The target is a Knr4/Smi1-like domain-containing protein from Clostridia: MEKWGMFEFNTPYVGEIIEKINDVVLPNDYIEFMKKHNGGQGDIGETWLILYRLEELQEINDDYEIEVFLPGHIIIGSNGGGELYGIDNKGNYFNVPVLIDEDDVAVLGTEIELLPDKINALWE

The starting binder is an antibody Fv: VH: EVQLQQSGPELVKPGASVKMSCKASGYKFKLPDMHWVKQKPGQGLEWIGFIDPSTGAAKYNEKFKGKATLTSDKSSSTAYMELSSLTSKDSAVYYCARYGIRGVRGAYWGQGTTLTVSS VL: DVLMTQTPLSLPVSLGDQASISCRSSQSIRRRKGRKYLEWYLQKPGQSPKLLIYKADEKVSGVPDRFSGSGSGTDFTLKISRVEAEDLGVYYCFQMHGPGRTFGGGTKLEIK

Backbone model:
């Protein structure tokens, strides 16, 4: 967990297993991560990271109307200041700005444990 | 129509605390951030921090750690900022602001809350 | 911490003049795919700031064509091709690189 820097993990998820949000199947590594650490927040090096709790995802995604503006994608987190992070329907983690434009989507690989490194690498 | 409505002016004495509010209307409050900005009379804008209204998580400019506390109340769609241990240096207009999420609407700002700290 | 330096601090003009405002960041605020995390705001006396330009060069809907933004890396410019009375006020650049947010010191656009 050194890659997570000063990230403060939430306590484990204790609800029914959620395997899908809208039409996006949640990756196994994300589900296992959320069973141990139901999201959290903190400074991961180059930026702040918020990972939303699993039980909050459906409402958050409804609020963004993500199905309208970026089909095949769901939001799982943010940097609290204009950047969103999520999972697409191909099992990729991704980043998109809050003013959503398909051309600004950046793929962040397929592994939740590498997410901090991939996010930090977005900066020049 | 999106609006951010801030609480009215405050006149307080040094050493006191004040809590000001920012009520969101015209959209869901649970969007990812609400920012707070300070502007002293005749001076520029200074970012204080943000709060994620979905989780209550907050991040502060280092200058304002220990001075400002950001909170929110989902049920009333209201964000709050409390300023503690007030001095004359805290006299300013304080704004809340956030980004829009639908196309070209851009950022939304409240009208500002004037704080006067006077002995 | 990304510092934003605006120049000039005061820009006296006549109506109809071209105006140019510079903003320099202490480090690159550019990201993969060339996205530039810089915004320009106008604040008129007694009003809240209003967003004019985002992504360094994208105008918000309703902003007149006489406004343009440009720049890359650490150097950014806002231009007004023909200043009108409604353009007077204080202009701020604003960076959103990383978790921090920083305003420039402001440039007051005023009549000579």

The site is rich in acidic residues. The heavy chain faces target Glu59, Asp63 and Glu65, the rings of Tyr52 and Tyr64, and a glycine-rich loop around Gly80. The light chain meets target Glu83, Asp104 and Glu124, along with the nonpolar pair Leu122 and Trp123. Residues are numbered sequentially along each chain, without an antibody numbering scheme.

All structures and binding effects described here are computed predictions, not measurements. Each variant is built on and compared with the best design so far, called the reference.

## Variant 1

Heavy-chain K28N + light-chain G98Q leaves predicted binding about the same. Heavy-chain Lys28 forms a salt bridge with target Asp63, and asparagine keeps that partner through a hydrogen bond, so the charge appears dispensable here. Light-chain Gln98 only grazes target Glu46. The starting design remains the reference.

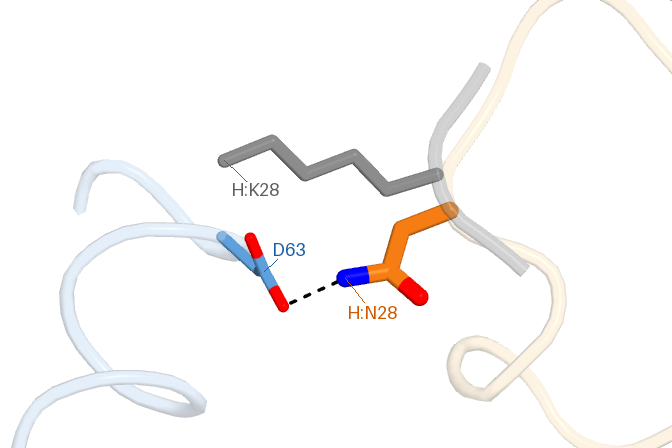
Heavy-chain K28N beside target Asp63, with the old side chain gray, the new one orange and target residues blue. Here and below, any dashes link polar atoms that lie close in one sampled model; the text counts only contacts that most of the models share.

## Variant 2

Predicted binding hardly changes with heavy-chain Y99F + light-chain R32Y, and neither is kept. Heavy-chain Phe99 loses the tyrosine's contact with target Gly82. Light-chain Tyr32 rests against target Ala106 and Leu122 and preserves the hydrogen bond to Leu122, which joins two backbones and needs no particular side chain.

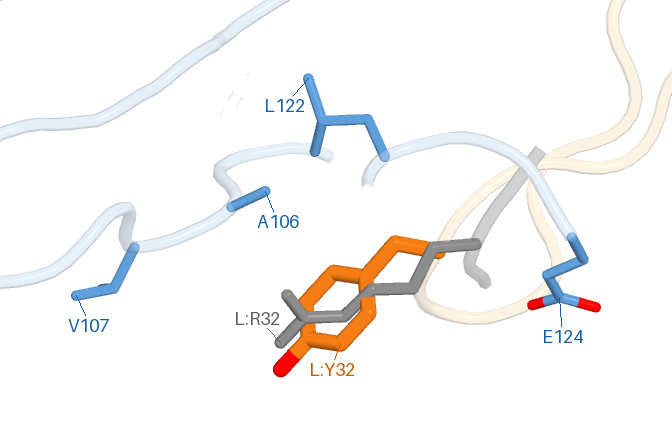
Light-chain R32Y with target Ala106, Val107, Leu122 and Glu124.

## Variant 3

Heavy-chain L31K + light-chain P99L has little effect on predicted binding, so the reference stands. Heavy-chain Lys31 lies against target Tyr64 as leucine does, plausibly using the hydrocarbon part of its side chain. Light-chain Leu99 retains the contact with target Thr47 and also reaches Trp48, without evident benefit.

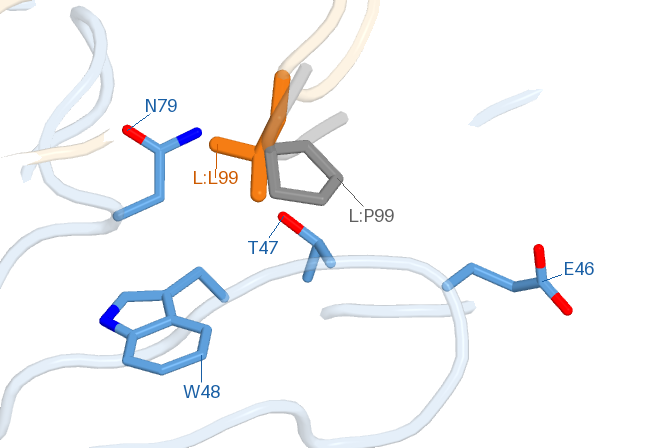
Light-chain P99L near target Glu46, Thr47, Trp48 and Asn79.

## Variant 4

With heavy-chain K59W + Y99L, predicted binding is weaker, and the pair is dropped. In the reference, heavy-chain Lys59 rests on target Trp48 and heavy-chain Tyr99 on target Gly82. The variant cannot be placed reliably on the target, so its contacts offer no explanation, and either replacement could be responsible.

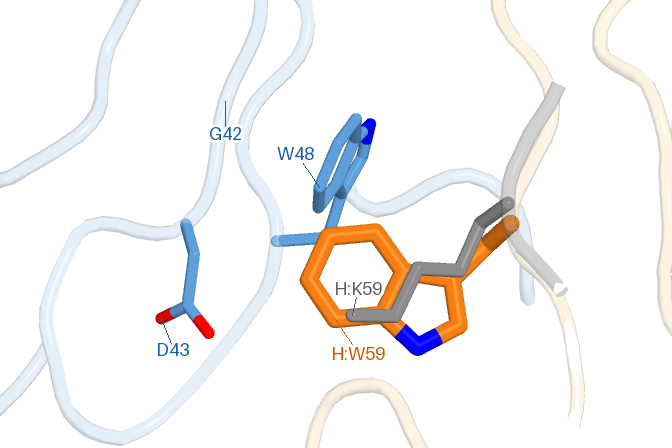
Heavy-chain K59W, overlaid on the reference pose, with target Gly42, Asp43 and Trp48.

## Variant 5

Heavy-chain F50Y + light-chain R101K roughly matches the reference in predicted binding. Heavy-chain Tyr50 adds a hydrogen bond to the backbone of target Asn79 and covers more of the glycine-rich loop. Light-chain Lys101 gives up the arginine's hydrogen bond to the backbone of target Gly81. The gain and loss may cancel, or both may be minor. Neither replacement is carried forward.

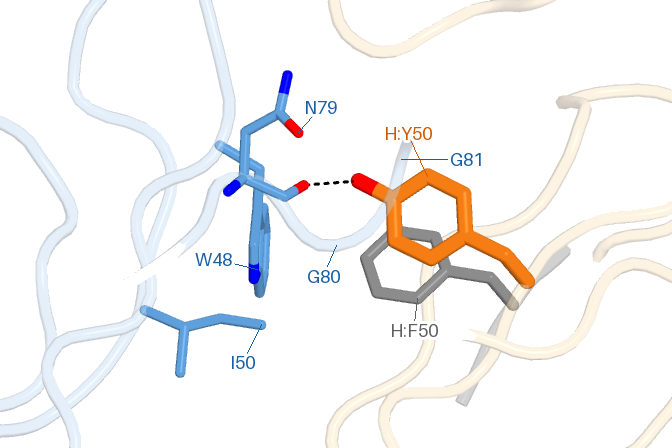
Heavy-chain F50Y with target Trp48, Ile50, Asn79, Gly80 and Gly81.

## Variant 6

Heavy-chain G100Q + light-chain R31Y makes predicted binding much stronger, and this variant becomes the reference. Light-chain Arg31 forms a salt bridge with target Glu83, hydrogen-bonds to Asn95 and touches Leu122. Tyrosine gives up the salt bridge, keeps the hydrogen bond and lies against target Glu83, Leu122 and Trp123. A ring tipped with a hydroxyl seems well suited to this nonpolar patch with its polar rim.

Nearby, light-chain Arg32 gains hydrogen bonds to the side chain and backbone of target Asn95, while light-chain Lys33 loses one to the backbone of target Val105. Heavy-chain Gln100 makes no lasting target contact. The structure therefore points toward the tyrosine, but the replacements are not tested separately, and glutamine could act by shaping its loop.

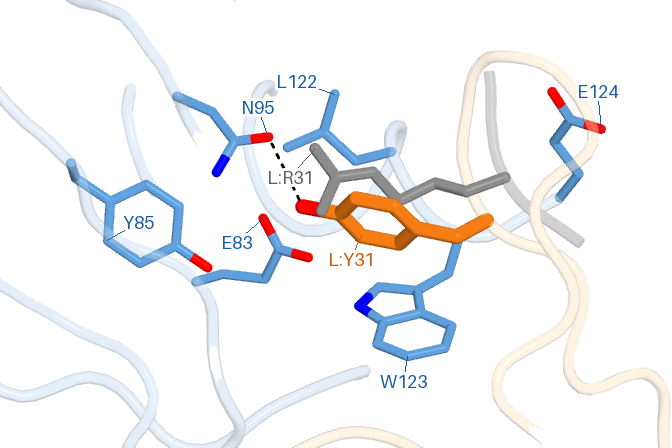
Light-chain R31Y among target Glu83, Tyr85, Asn95, Leu122, Trp123 and Glu124.

## Variant 7

For light-chain Y37G + G98A, predicted binding is weaker, and the reference is retained. Light-chain Tyr37 hydrogen-bonds to target Glu83 and rests against both Glu83 and Trp123, all of which glycine forfeits. Light-chain Ala98 stays at the fringe of the interface. Since that position accepts glutamine in variant 1, the missing tyrosine is the likelier cause.

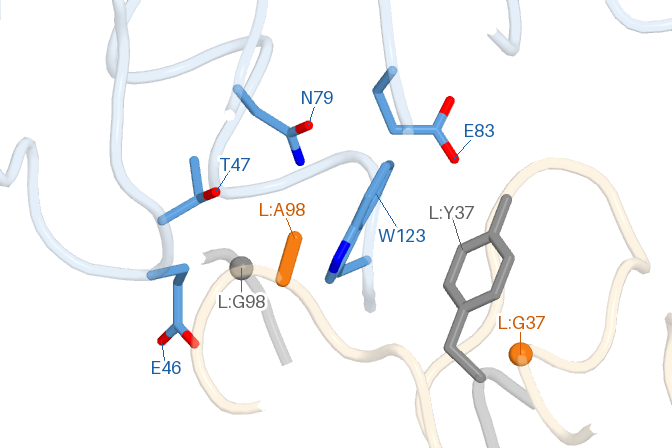
Light-chain Y37G + G98A with target Glu46, Thr47, Asn79, Glu83 and Trp123.

## Variant 8

Heavy-chain K28N + A57W weakens predicted binding and is set aside. Heavy-chain Asn28 again trades the salt bridge with target Asp63 for a hydrogen bond. Heavy-chain Trp57 presses against target Gln41 and Trp48, whereas alanine scarcely reaches the target. Elsewhere, light-chain His97 loses a hydrogen bond to target Glu46. Because variant 1 tolerates K28N, suspicion falls on the bulky tryptophan, despite its added contact.

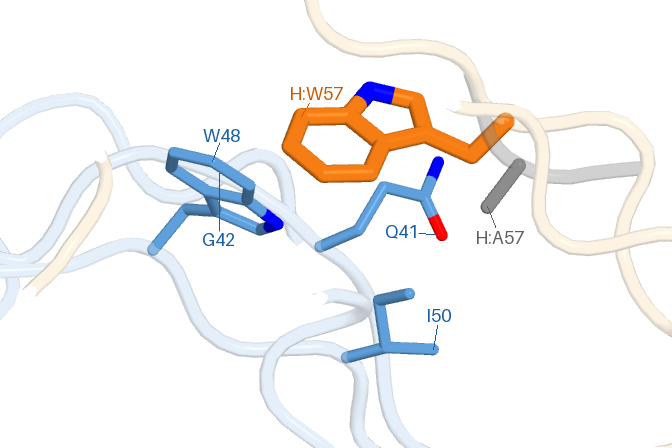
Heavy-chain A57W near target Gln41, Gly42, Trp48 and Ile50.

## Variant 9

Light-chain H97V alone makes predicted binding much weaker, so histidine stays. Both side chains touch target Trp123, but only histidine can hydrogen-bond to target Glu46. Nonpolar contact alone appears insufficient here, although the loss of the flat ring may matter as well as the loss of the bond.

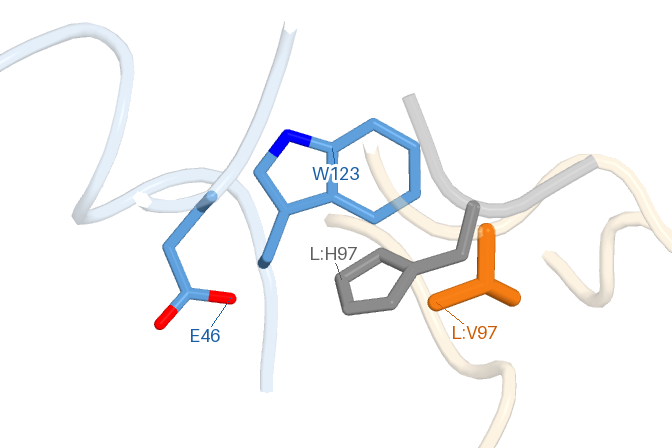
Light-chain H97V with target Glu46 and Trp123.

## Variant 10

With light-chain I29D + R101G, predicted binding is far weaker, and neither is kept. In the reference, light-chain Ile29 only brushes target Trp123, and light-chain Arg101 only brushes target Gly80 and Gly81. The new residues also make little or no contact, so direct interactions do not explain so large a loss. A charge in place of isoleucine, or a flexible glycine in place of arginine, may unsettle the binding loops.

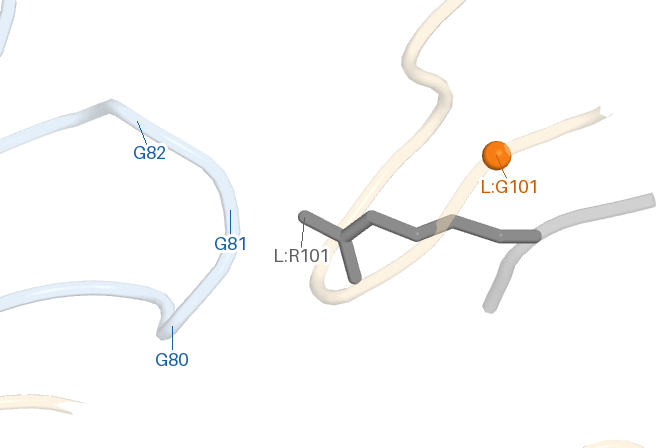
Light-chain R101G beside target Gly80, Gly81 and Gly82.

## Variant 11

Heavy-chain T55S gives stronger predicted binding and enters the reference. Serine lies against target Tyr52 just as threonine does, and the differences appear elsewhere. Heavy-chain Asp52 now touches target Tyr52 and recovers a hydrogen bond to it seen in the starting design, while light-chain Met96 reaches target Gly81. Removing the threonine methyl group may let the heavy-chain loop settle more closely around the target's ring.

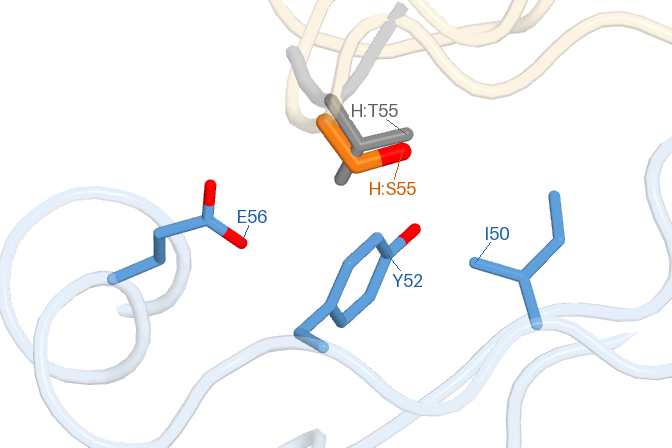
Heavy-chain T55S with target Ile50, Tyr52 and Glu56.

## Variant 12

Heavy-chain K30R + light-chain R35Y is predicted to bind more weakly and is not adopted. Heavy-chain Arg30 keeps the salt bridge with target Glu59, though it no longer rests on Asp63. Light-chain Tyr35 replaces a salt bridge to target Asp104 with a hydrogen bond. Losing a positive charge beside this acidic loop is a plausible cost, but this pair alone cannot assign it.

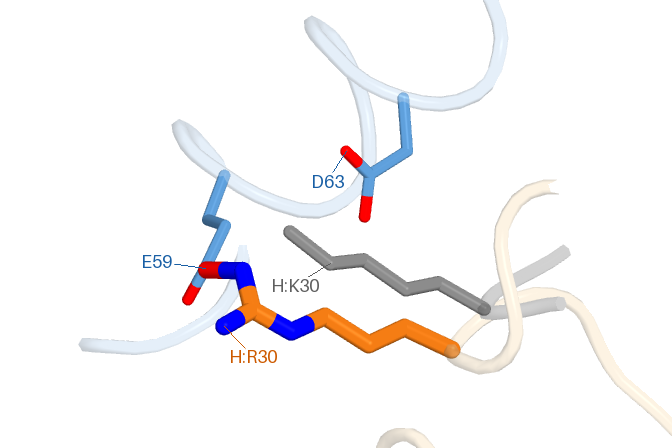
Heavy-chain K30R beside target Glu59 and Asp63.

## Variant 13

Light-chain R32K leaves predicted binding much weaker, and arginine is retained. Lysine preserves the charge, the contacts with target Ala106 and Leu122, and the hydrogen bonds to the backbones of Asp104 and Leu122. It loses those to target Asn95, and light-chain Lys33 loses its salt bridge with target Asp104.

Arginine's branched guanidinium group can probably span partners that a single amino group cannot. Tyrosine is tolerated here in variant 2, but in a background where the arginine has no bonds to target Asn95, so the requirement seems to depend on the surrounding residues.

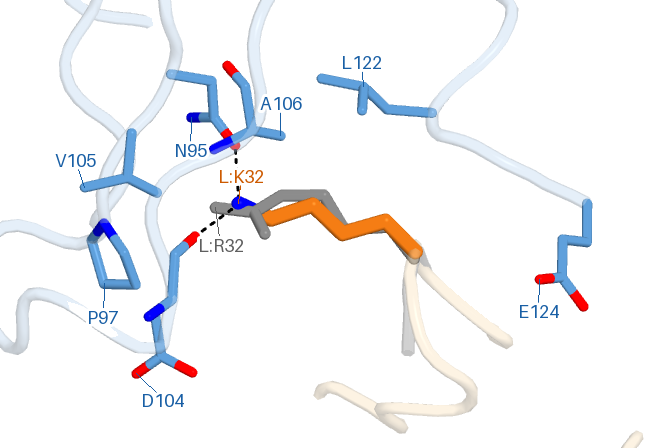
Light-chain R32K among target Asn95, Asp104, Ala106 and Leu122.

## Variant 14

Heavy-chain A57G makes no clear difference to predicted binding, and alanine stays. Glycine gives up the contact with target Ile50, while heavy-chain His35 gains a hydrogen bond to the backbone of target Gly80. Together with variant 8, this suggests that a small residue is enough at this position.

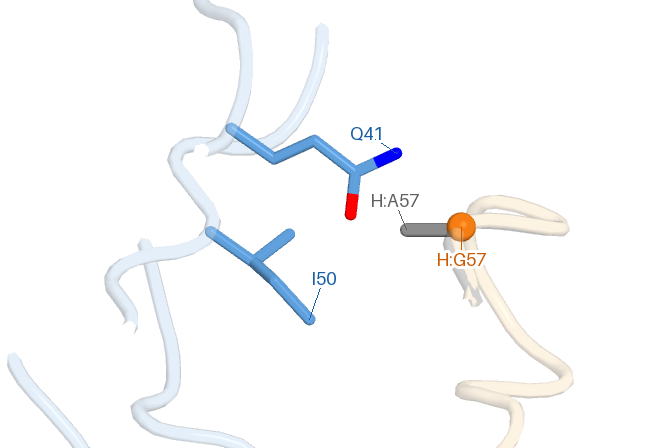
Heavy-chain A57G near target Gln41 and Ile50.

## Variant 15

With heavy-chain K30R on its own, predicted binding is essentially unchanged, as is the reference. Arginine forms salt bridges with both target Glu59 and Asp63, where lysine bridges only to Glu59, yet the extra pairing brings no evident gain. The loss in variant 12 therefore probably comes from light-chain R35Y, alone or in combination.

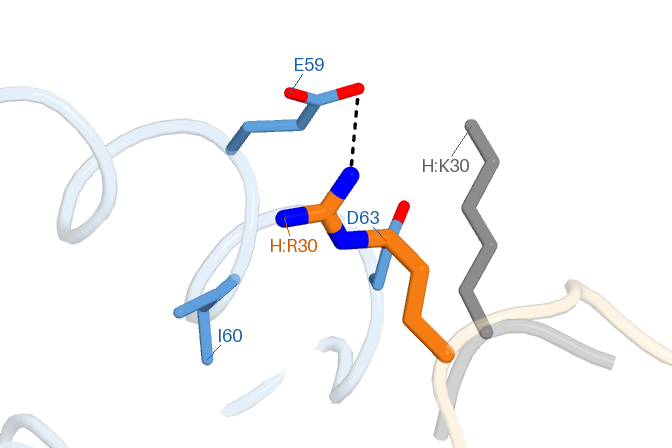
Heavy-chain K30R with target Glu59, Ile60 and Asp63.

## Variant 16

Light-chain P99T holds predicted binding about level and is not carried forward. Threonine keeps the contact with target Thr47 and adds one with Asp43. As with leucine in variant 3, a wider reach from this position seems to add little.

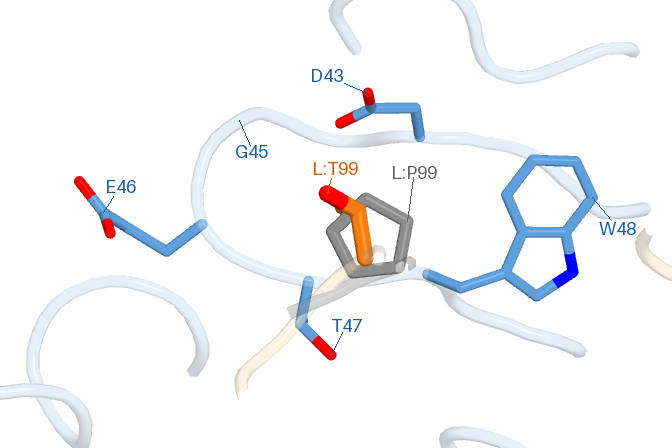
Light-chain P99T near target Asp43, Gly45, Glu46, Thr47 and Trp48.

## The final design

The best design overall is variant 11: VH: EVQLQQSGPELVKPGASVKMSCKASGYKFKLPDMHWVKQKPGQGLEWIGFIDPSSGAAKYNEKFKGKATLTSDKSSSTAYMELSSLTSKDSAVYYCARYQIRGVRGAYWGQGTTLTVSS VL: DVLMTQTPLSLPVSLGDQASISCRSSQSIRYRKGRKYLEWYLQKPGQSPKLLIYKADEKVSGVPDRFSGSGSGTDFTLKISRVEAEDLGVYYCFQMHGPGRTFGGGTKLEIK

It carries heavy-chain T55S + G100Q and light-chain R31Y. Its predicted binding is much stronger than that of the starting design, and its interface is modelled with confidence.

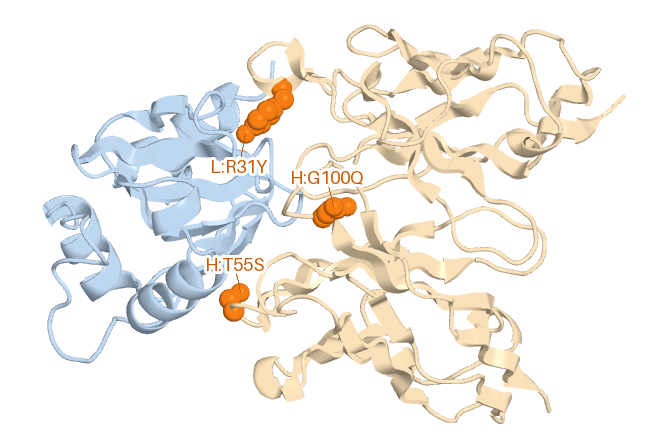
The final complex, with the target pale blue, the binder pale orange and side chains that differ from the start as orange spheres.

## What the target wants

The predictions favor a light chain that combines rings with hydrogen-bonding groups around target Glu83, Asn95, Leu122 and Trp123. Light-chain Tyr31 and Tyr37 supply both, though each is changed only as part of a pair. Single replacements give firmer evidence for light-chain Arg32, which links target Asn95 to the Asp104 backbone, and for light-chain His97 against target Trp123, although its bond to Glu46 is not a steady feature of the final model. A positive side chain also seems preferred at light-chain position 35, facing target Asp104.

On the heavy chain, the predictions favor serine over threonine at position 55, beside target Tyr52, and a small residue at 57. Position 30 accepts lysine or arginine opposite target Glu59. Heavy-chain Gln100 accompanies the largest gain, but its role is unresolved. Light-chain position 99 is permissive.

The predictions argue most clearly against light-chain R32K and H97V. Paired replacements also advise against glycine at light-chain 37 or 101, aspartate at light-chain 29, tryptophan at heavy-chain 57, and heavy-chain K59W + Y99L. Even on this acidic surface, the shape and hydrogen-bonding geometry of a side chain appear to count for more than positive charge alone.